User: The target is the bifunctional (p)ppGpp synthase/hydrolase RelA from Cardinium: MCYQYRDIRVVQVKLADRLHNMRTLSARKPADQQRIAKETLTFYIPWGKSHKAPPQWLAEMQRICEGIIVKQL

The starting antibody Fv, numbered sequentially along each chain, is: VH: QVQLVQSGAEVKKPGSSVKVSCKTSGGTDDNYIINWVRQAPGQGPEWMGRVITTFGFTNYAQKFQGRITITADKSTSTAYMELSSLTSEDTAIYYCARLEIEIGRIALAYWGQGTLVTVSS VL: QSVLTQPPSASGTPGQRVTISCSGSSSNSRRSLINWYQHLPGTAPKLLMSSNNRRPSGVPARFSGSKSGTSASLAISGLRSEDEADYYCASFYSIFTPNVFGGGTKLTVL

Co-folded model of the target and the binder:
Amino acid sequence: MCYQYRDIRVVQVKLADRLHNMRTLSARKPADQQRIAKETLTFYIPWGKSHKAPPQWLAEMQRICEGIIVKQL
Amino acid sequence: QVQLVQSGAEVKKPGSSVKVSCKTSGGTDDNYIINWVRQAPGQGPEWMGRVITTFGFTNYAQKFQGRITITADKSTSTAYMELSSLTSEDTAIYYCARLEIEIGRIALAYWGQGTLVTVSS
Amino acid sequence: QSVLTQPPSASGTPGQRVTISCSGSSSNSRRSLINWYQHLPGTAPKLLMSSNNRRPSGVPARFSGSKSGTSASLAISGLRSEDEADYYCASFYSIFTPNVFGGGTKLTVL
């Protein structure tokens, strides 16, 4: 009971923190942008989906990541 | 170099299930994405679904929803695709492929050798 | 699910330039990335062109790709007998949506 509640709060806090950092991601070196976008797409978004994180946070993260990966075409 | 090695060909009866394995070697990424694509005789490829190895998160093509299960075992670097309620229309070569997510290279970059599944009546 | 339309066959003689088209019909087709795969029977499919026009390492420079709106094209210049294969386009929109494949084009080198 306590562990389930704290796990959800820990997930949400870490995802909010990640999203905050991603909103300024364009100021980072291109290699860091790619690394962070790939990590977010393959770990943080699935982690958030598995723990019922706010869908709007996950959607914004996804949009930012895909903008980075595609924009350098 | 990433390599994907699939389990061998199978002959199945209608109504049964098949489970195909796909072992990954040579990669450095902790989290990766395995897609399953099949190709029936005389037809184009058909995407079936994927697993993101993180927490086993999956997406399935609607056509297979309800009879496909895709899983991943990180400890053995192996993904599995199980298809149930087989019919002769499921006779195909089944491929696993790894999706790479890099700037300028977002594609199924590495493919397994294919697994022929024959559903005989 | 989206549909990608390819001509079922194409042909050319050695040295010629051949193009293979790939047309999308869904609302996501304009924003999707188009990849191309070469498939020689008896072998695994091979990534030939990624992200519309990016040629992977090891793919000869005579292969090129382009995309405009919902239409994409693979071009093969200096056609060789070894280019005889099946060619598939595929669209990628996101890792959380289905991939879509074209029906394929059988290229014959005359």

Model: All structures and binding changes here are computed predictions, not measurements.

User: The first candidate is heavy-chain I to F at position 106, where isoleucine rests against target I69. What happens?

Model: It ranks lower than the starting design, which remains the baseline. No reliable pose emerges, though the ring may be too bulky here.

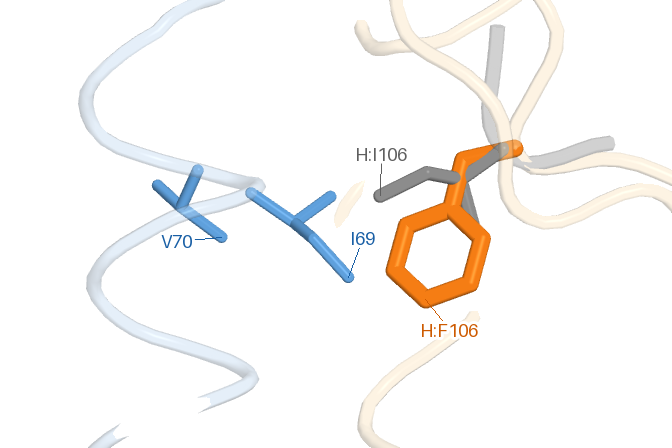
Heavy-chain I to F at position 106 near target I69 and V70, with the old side chain gray, the new one orange and target residues blue. Here and below, any dashes link polar atoms that lie close in one sampled model; the description keeps to bonds found in a majority of the models.

User: What about light-chain I to Y at position 95 with F to Q at position 96? I95 touches target L41, and F96 meets target I45, K49 and Q62.

Model: The pair is predicted to be damaging. The binder's placement becomes uncertain, and neither substitution can be blamed individually.

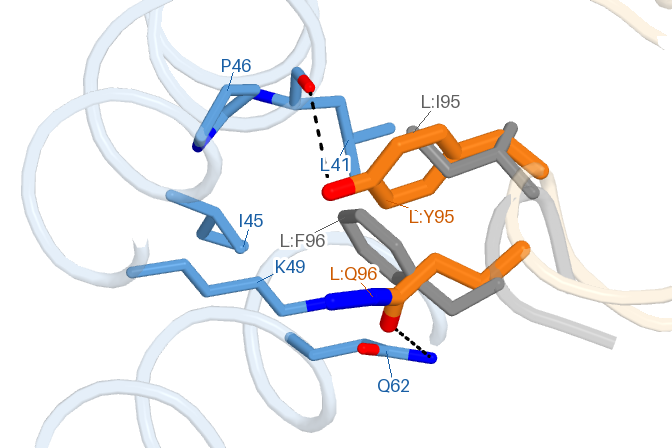
Light-chain I to Y at position 95 and F to Q at position 96, near target L41, I45, K49 and Q62.

User: Next come light-chain S to T at position 51 and S to I at position 94. S51 contacts target L73, while S94 hydrogen-bonds to target Q62.

Model: They are predicted to be tolerated, and the baseline stays. T51 has no lasting contact, while I94 lies against target L41 and E66, perhaps offsetting the lost bond.

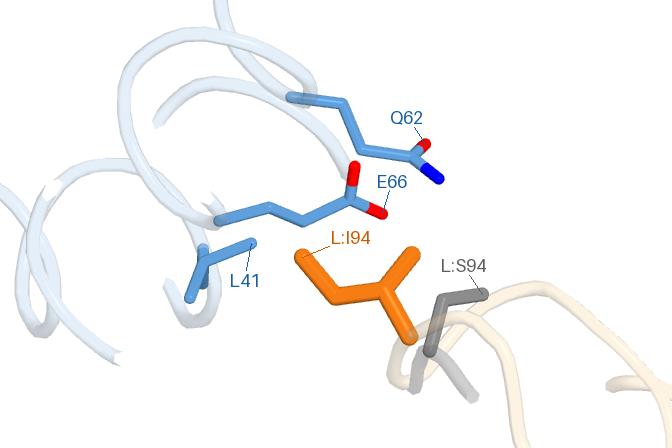
Light-chain S to I at position 94, with target L41, Q62 and E66.

User: Heavy-chain F55 sits against target F43 and W47. How does F to I at position 55 fare?

Model: The modelled interface deteriorates, leaving no dependable pose. This aromatic patch probably suits a ring better than a smaller, branched side chain.

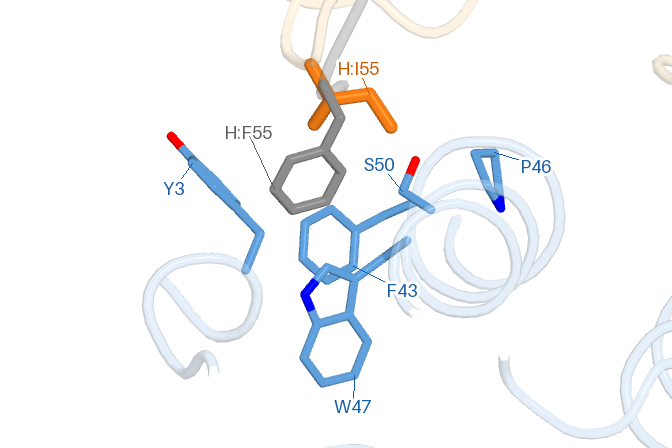
Heavy-chain F to I at position 55, with target F43, P46 and W47.

User: And heavy-chain F to D at position 57, whose ring leans on target P46 and K49?

Model: This is predicted to strengthen binding greatly and becomes the baseline. D57 forms a salt bridge with target K49, while light-chain F96 leaves that lysine and reaches target L41. Charge pairing likely explains the gain, even though the positive heavy-chain R50 now sits near the lysine too.

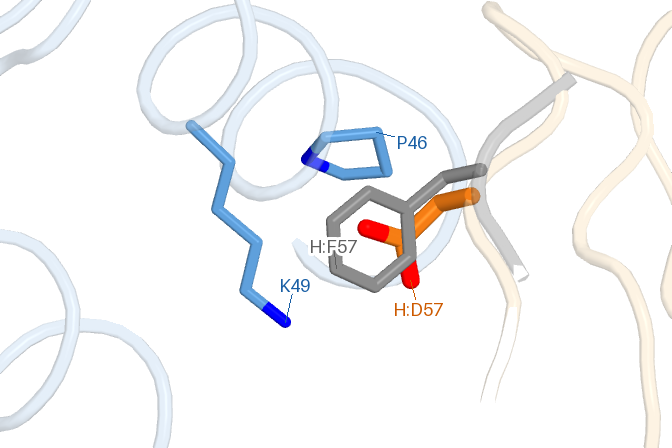
Heavy-chain F to D at position 57, with target P46 and K49.

User: This candidate combines heavy-chain I to L at position 106 with light-chain L to V at position 33. I106 touches target I69, and L33 touches target V70 and L73.

Model: The modelled interface improves, so both carry forward. L106 spans target I69 and V70, V33 keeps only V70, and light-chain I95 gains a backbone hydrogen bond to target E66. Leucine's shape may fit this helix better, but its contribution is not isolated.

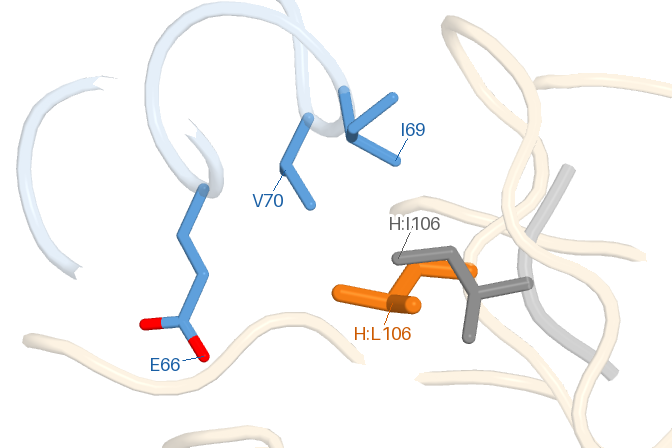
Heavy-chain I to L at position 106, with target E66, I69 and V70.

User: Light-chain Y93 only grazes target E66. What does Y to V at position 93 do?

Model: It ranks about level and is not kept. Valine also just brushes E66, suggesting that the ring contributes little.

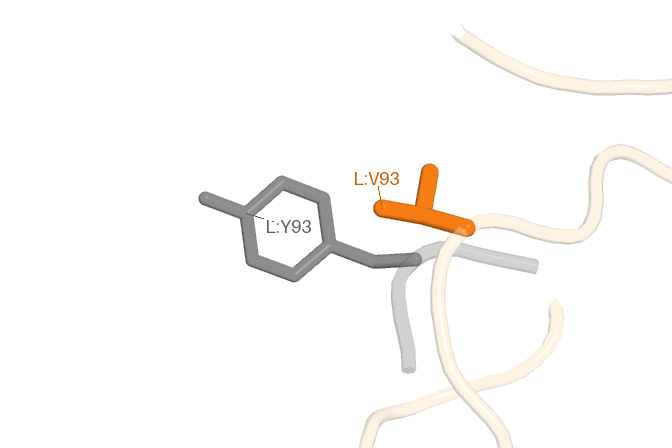
Light-chain Y to V at position 93, with no target residue close enough to draw.

User: What about heavy-chain D to G at position 57? The aspartate lies against target K49 and pairs with its charge.

Model: That is predicted to weaken binding. Glycine makes no stable contact, and heavy-chain I52 loses target T42. The result supports a role for the salt bridge.

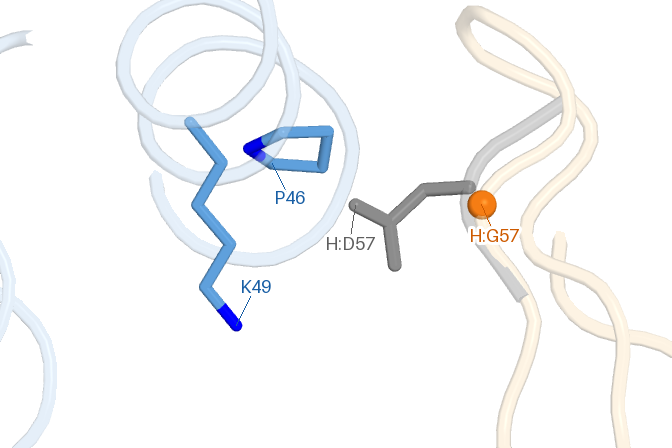
Heavy-chain D to G at position 57, with target P46 and K49.

User: Now take heavy-chain I to Q at position 101 with light-chain S to Q at position 94. I101 contacts target K38 and I69, and S94 hydrogen-bonds to target Q62 and E66.

Model: This candidate ranks far lower, with no trustworthy pose to inspect. A polar amide may be unwelcome beside target I69, but either substitution could be responsible.

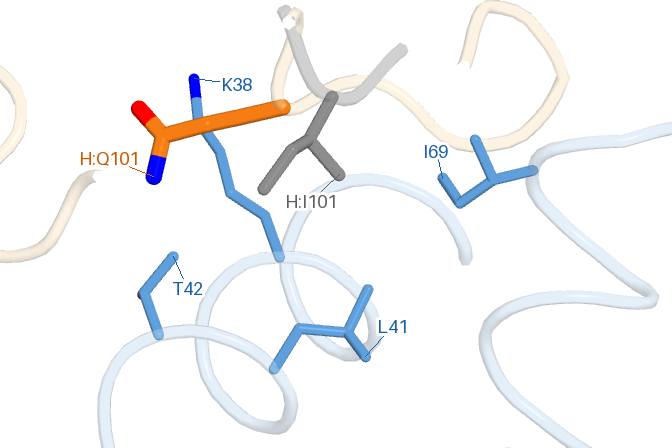
Heavy-chain I to Q at position 101, overlaid on the earlier pose, with target K38, L41, T42 and I69.

User: How about heavy-chain I to N at position 33 and F to D at position 55? I33 meets target T42, and F55 covers target F43, P46 and W47.

Model: The modelled interface deteriorates sharply. N33 has no consistent partner, and D55 touches target S50 instead. Losing hydrophobic cover at both sites is the likely cost.

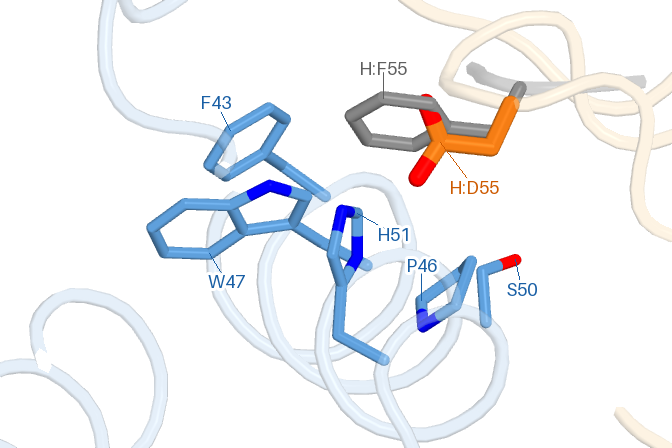
Heavy-chain F to D at position 55, with target F43, P46, W47 and S50.

User: Suppose the heavy chain takes D to F at position 57 and L to I at position 106. D57 forms a salt bridge with target K49, and L106 contacts target I69 and V70.

Model: Restoring these starting residues is predicted to be very damaging. F57 touches K49 without pairing charges, and I106 reaches only I69. Both losses may contribute.

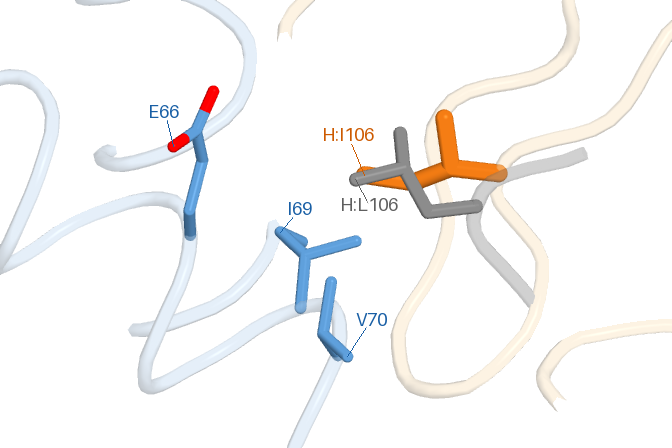
Heavy-chain L to I at position 106, with target E66, I69 and V70.

User: Light-chain F96 rests on target L41, I45 and Q62. What follows from F to D at position 96?

Model: It is predicted to be tolerated, leaving the baseline unchanged. D96 hydrogen-bonds to Q62, and light-chain I95 shifts from target L41 to Q62. The polar bond may compensate for lost packing.

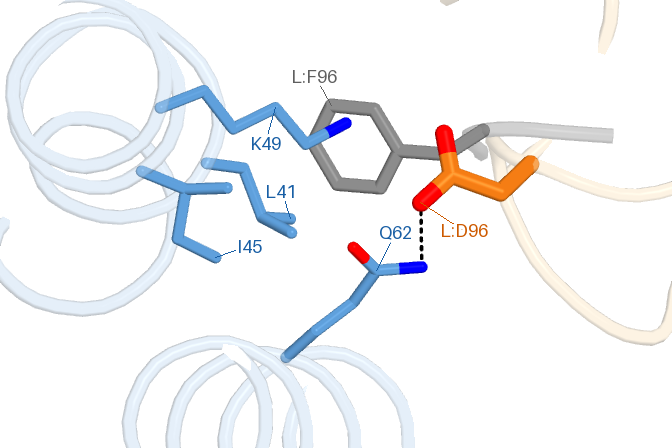
Light-chain F to D at position 96, with target L41, I45, K49 and Q62.

User: Next is heavy-chain G to S at position 104 with light-chain S to L at position 94. G104 shares a backbone-to-backbone hydrogen bond with target I69, and S94 bonds to target Q62 and E66.

Model: The pair ranks lower. L94 lies against target E66 and I69, but all those hydrogen bonds disappear, as does the one from light-chain I95. The new packing apparently cannot make up for them.

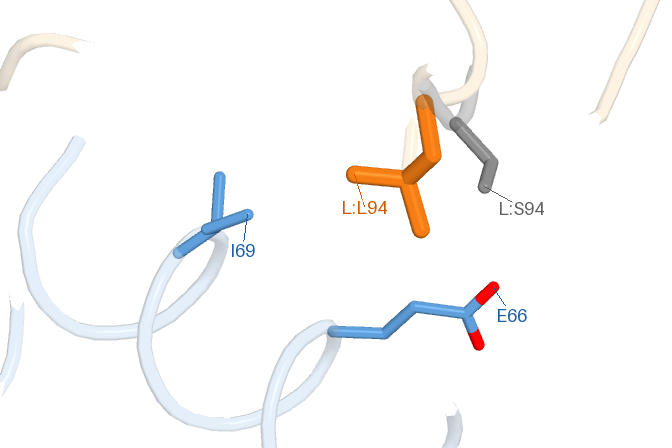
Light-chain S to L at position 94, with the old binder overlaid on the new pose near target E66 and I69.

User: From those same contacts, what about heavy-chain G to A at position 104 with light-chain S to F at position 94?

Model: This is predicted to weaken binding. F94 spreads across target L41, Q62, C65, E66 and I69, yet the same hydrogen bonds vanish and A104 merely skims target L73. Glycine may permit a backbone shape the loop needs, although it is never replaced alone.

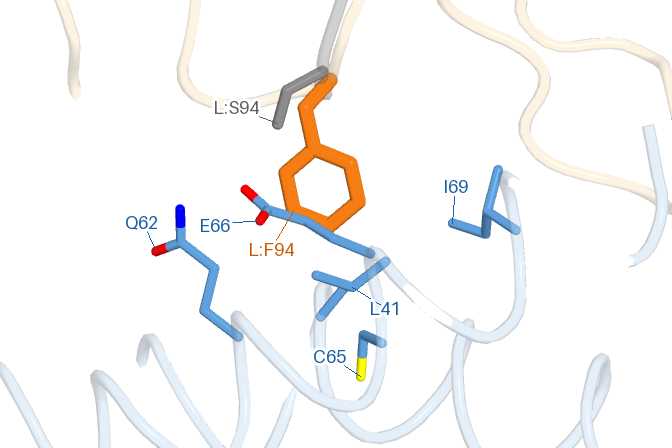
Light-chain S to F at position 94, with the old binder overlaid on the new pose near target L41, Q62, C65, E66 and I69.

User: Light-chain I95 touches target L41, and its backbone bonds to target E66. How does I to H at position 95 compare?

Model: The modelled interface holds about steady, so the baseline stands. The H95 backbone bonds to target Q62 and E66 while light-chain S94 loses its bonds to both, plausibly an even exchange.

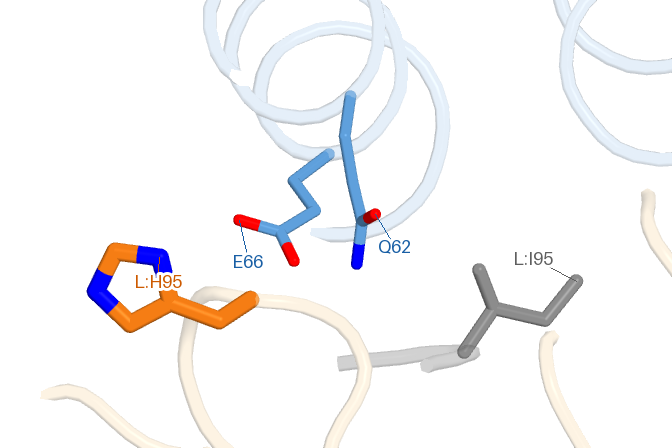
Light-chain I to H at position 95, with the old binder overlaid on the new pose near target Q62 and E66.

User: And heavy-chain T to S at position 54? Threonine hydrogen-bonds to the backbone of target T42 and contacts target F43 and P46.

Model: The substitution is predicted to be advantageous and joins the baseline. Serine keeps the bond and the F43 contact but leaves P46. Dropping the methyl group may let the hydroxyl settle more comfortably.

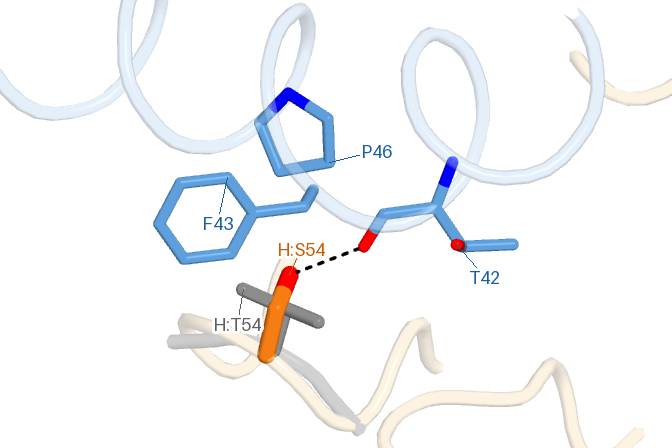
Heavy-chain T to S at position 54, with target T42, F43 and P46.

User: Consider light-chain I to V at position 34 with T to G at position 97. Neither old residue consistently touches the target.

Model: The candidate ranks higher and becomes the baseline. Neither new residue makes a lasting contact, though heavy-chain I103 now reaches target K71. The contacts offer no clear explanation, and the effect may be indirect.

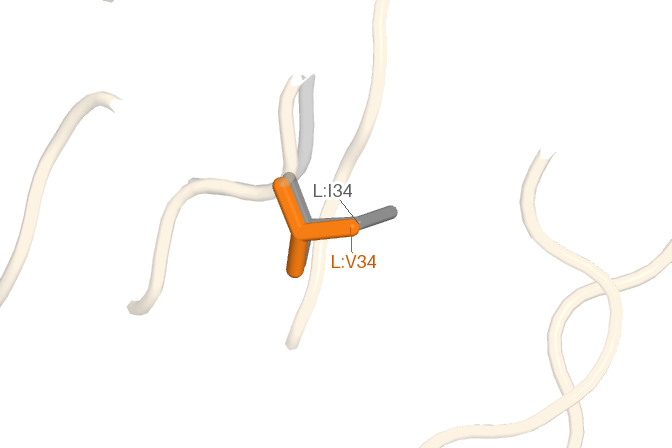
Light-chain I to V at position 34, with no target residue near enough to show.

User: What about heavy-chain I to V at position 101 with light-chain V to L at position 33? I101 meets target K38, L41 and I69, while V33 grazes target V70.

Model: Predicted binding is about unchanged, and neither is kept. L33 settles against V70, while V101 loses L41 and heavy-chain G104 loses its backbone bond. The gains and losses may cancel.

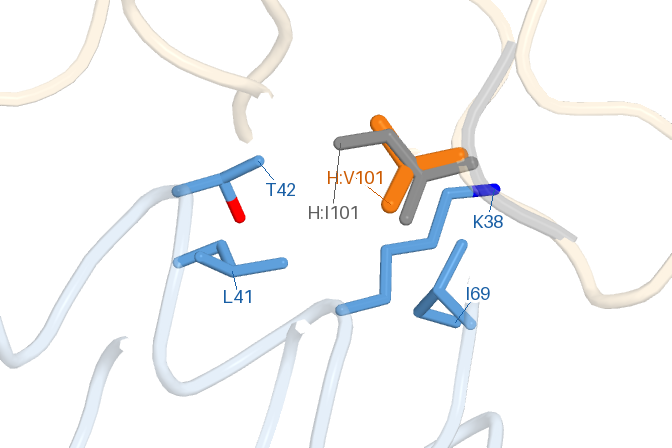
Heavy-chain I to V at position 101, with target K38, L41, T42 and I69.

User: Which design ranks highest overall?

Model: It carries heavy-chain S54, D57 and L106 with light-chain V33, V34 and G97, and ranks far higher than the start, with a confidently predicted interface.

Its sequence is: VH: QVQLVQSGAEVKKPGSSVKVSCKTSGGTDDNYIINWVRQAPGQGPEWMGRVITSFGDTNYAQKFQGRITITADKSTSTAYMELSSLTSEDTAIYYCARLEIEIGRLALAYWGQGTLVTVSS VL: QSVLTQPPSASGTPGQRVTISCSGSSSNSRRSVVNWYQHLPGTAPKLLMSSNNRRPSGVPARFSGSKSGTSASLAISGLRSEDEADYYCASFYSIFGPNVFGGGTKLTVL

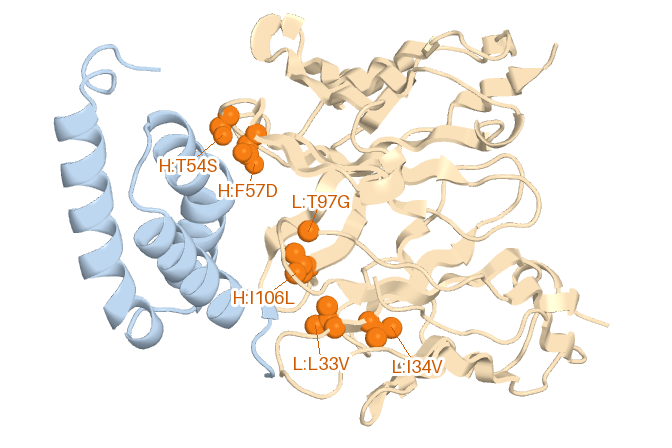
The final complex, with the target pale blue, the binder pale orange and side chains that differ from the start as orange spheres.

User: What does this target want from a binder?

Model: The predictions most clearly favor aspartate at heavy-chain position 57, opposite target K49. Nearby, they favor an aromatic ring at heavy-chain 55 against target F43, P46 and W47, and a small hydroxyl side chain at heavy-chain 54 for the backbone of target T42.

Paired substitutions suggest aliphatic residues at heavy-chain 101 and 106 and glycine at 104, all around target I69. Heavy-chain I103 adds packing, and heavy-chain D29 and E100 form salt bridges with target K38, though these three are never varied. Light-chain positions 94 to 96, facing target L41, Q62 and E66, accept some exchanges between packing and hydrogen bonding.

The predictions argue against removing the charge at heavy-chain 57, losing the ring at 55 or placing phenylalanine at 106. Less certainly, they disfavor polar replacements at heavy-chain 33 and 101, and replacing heavy-chain G104 while enlarging light-chain S94.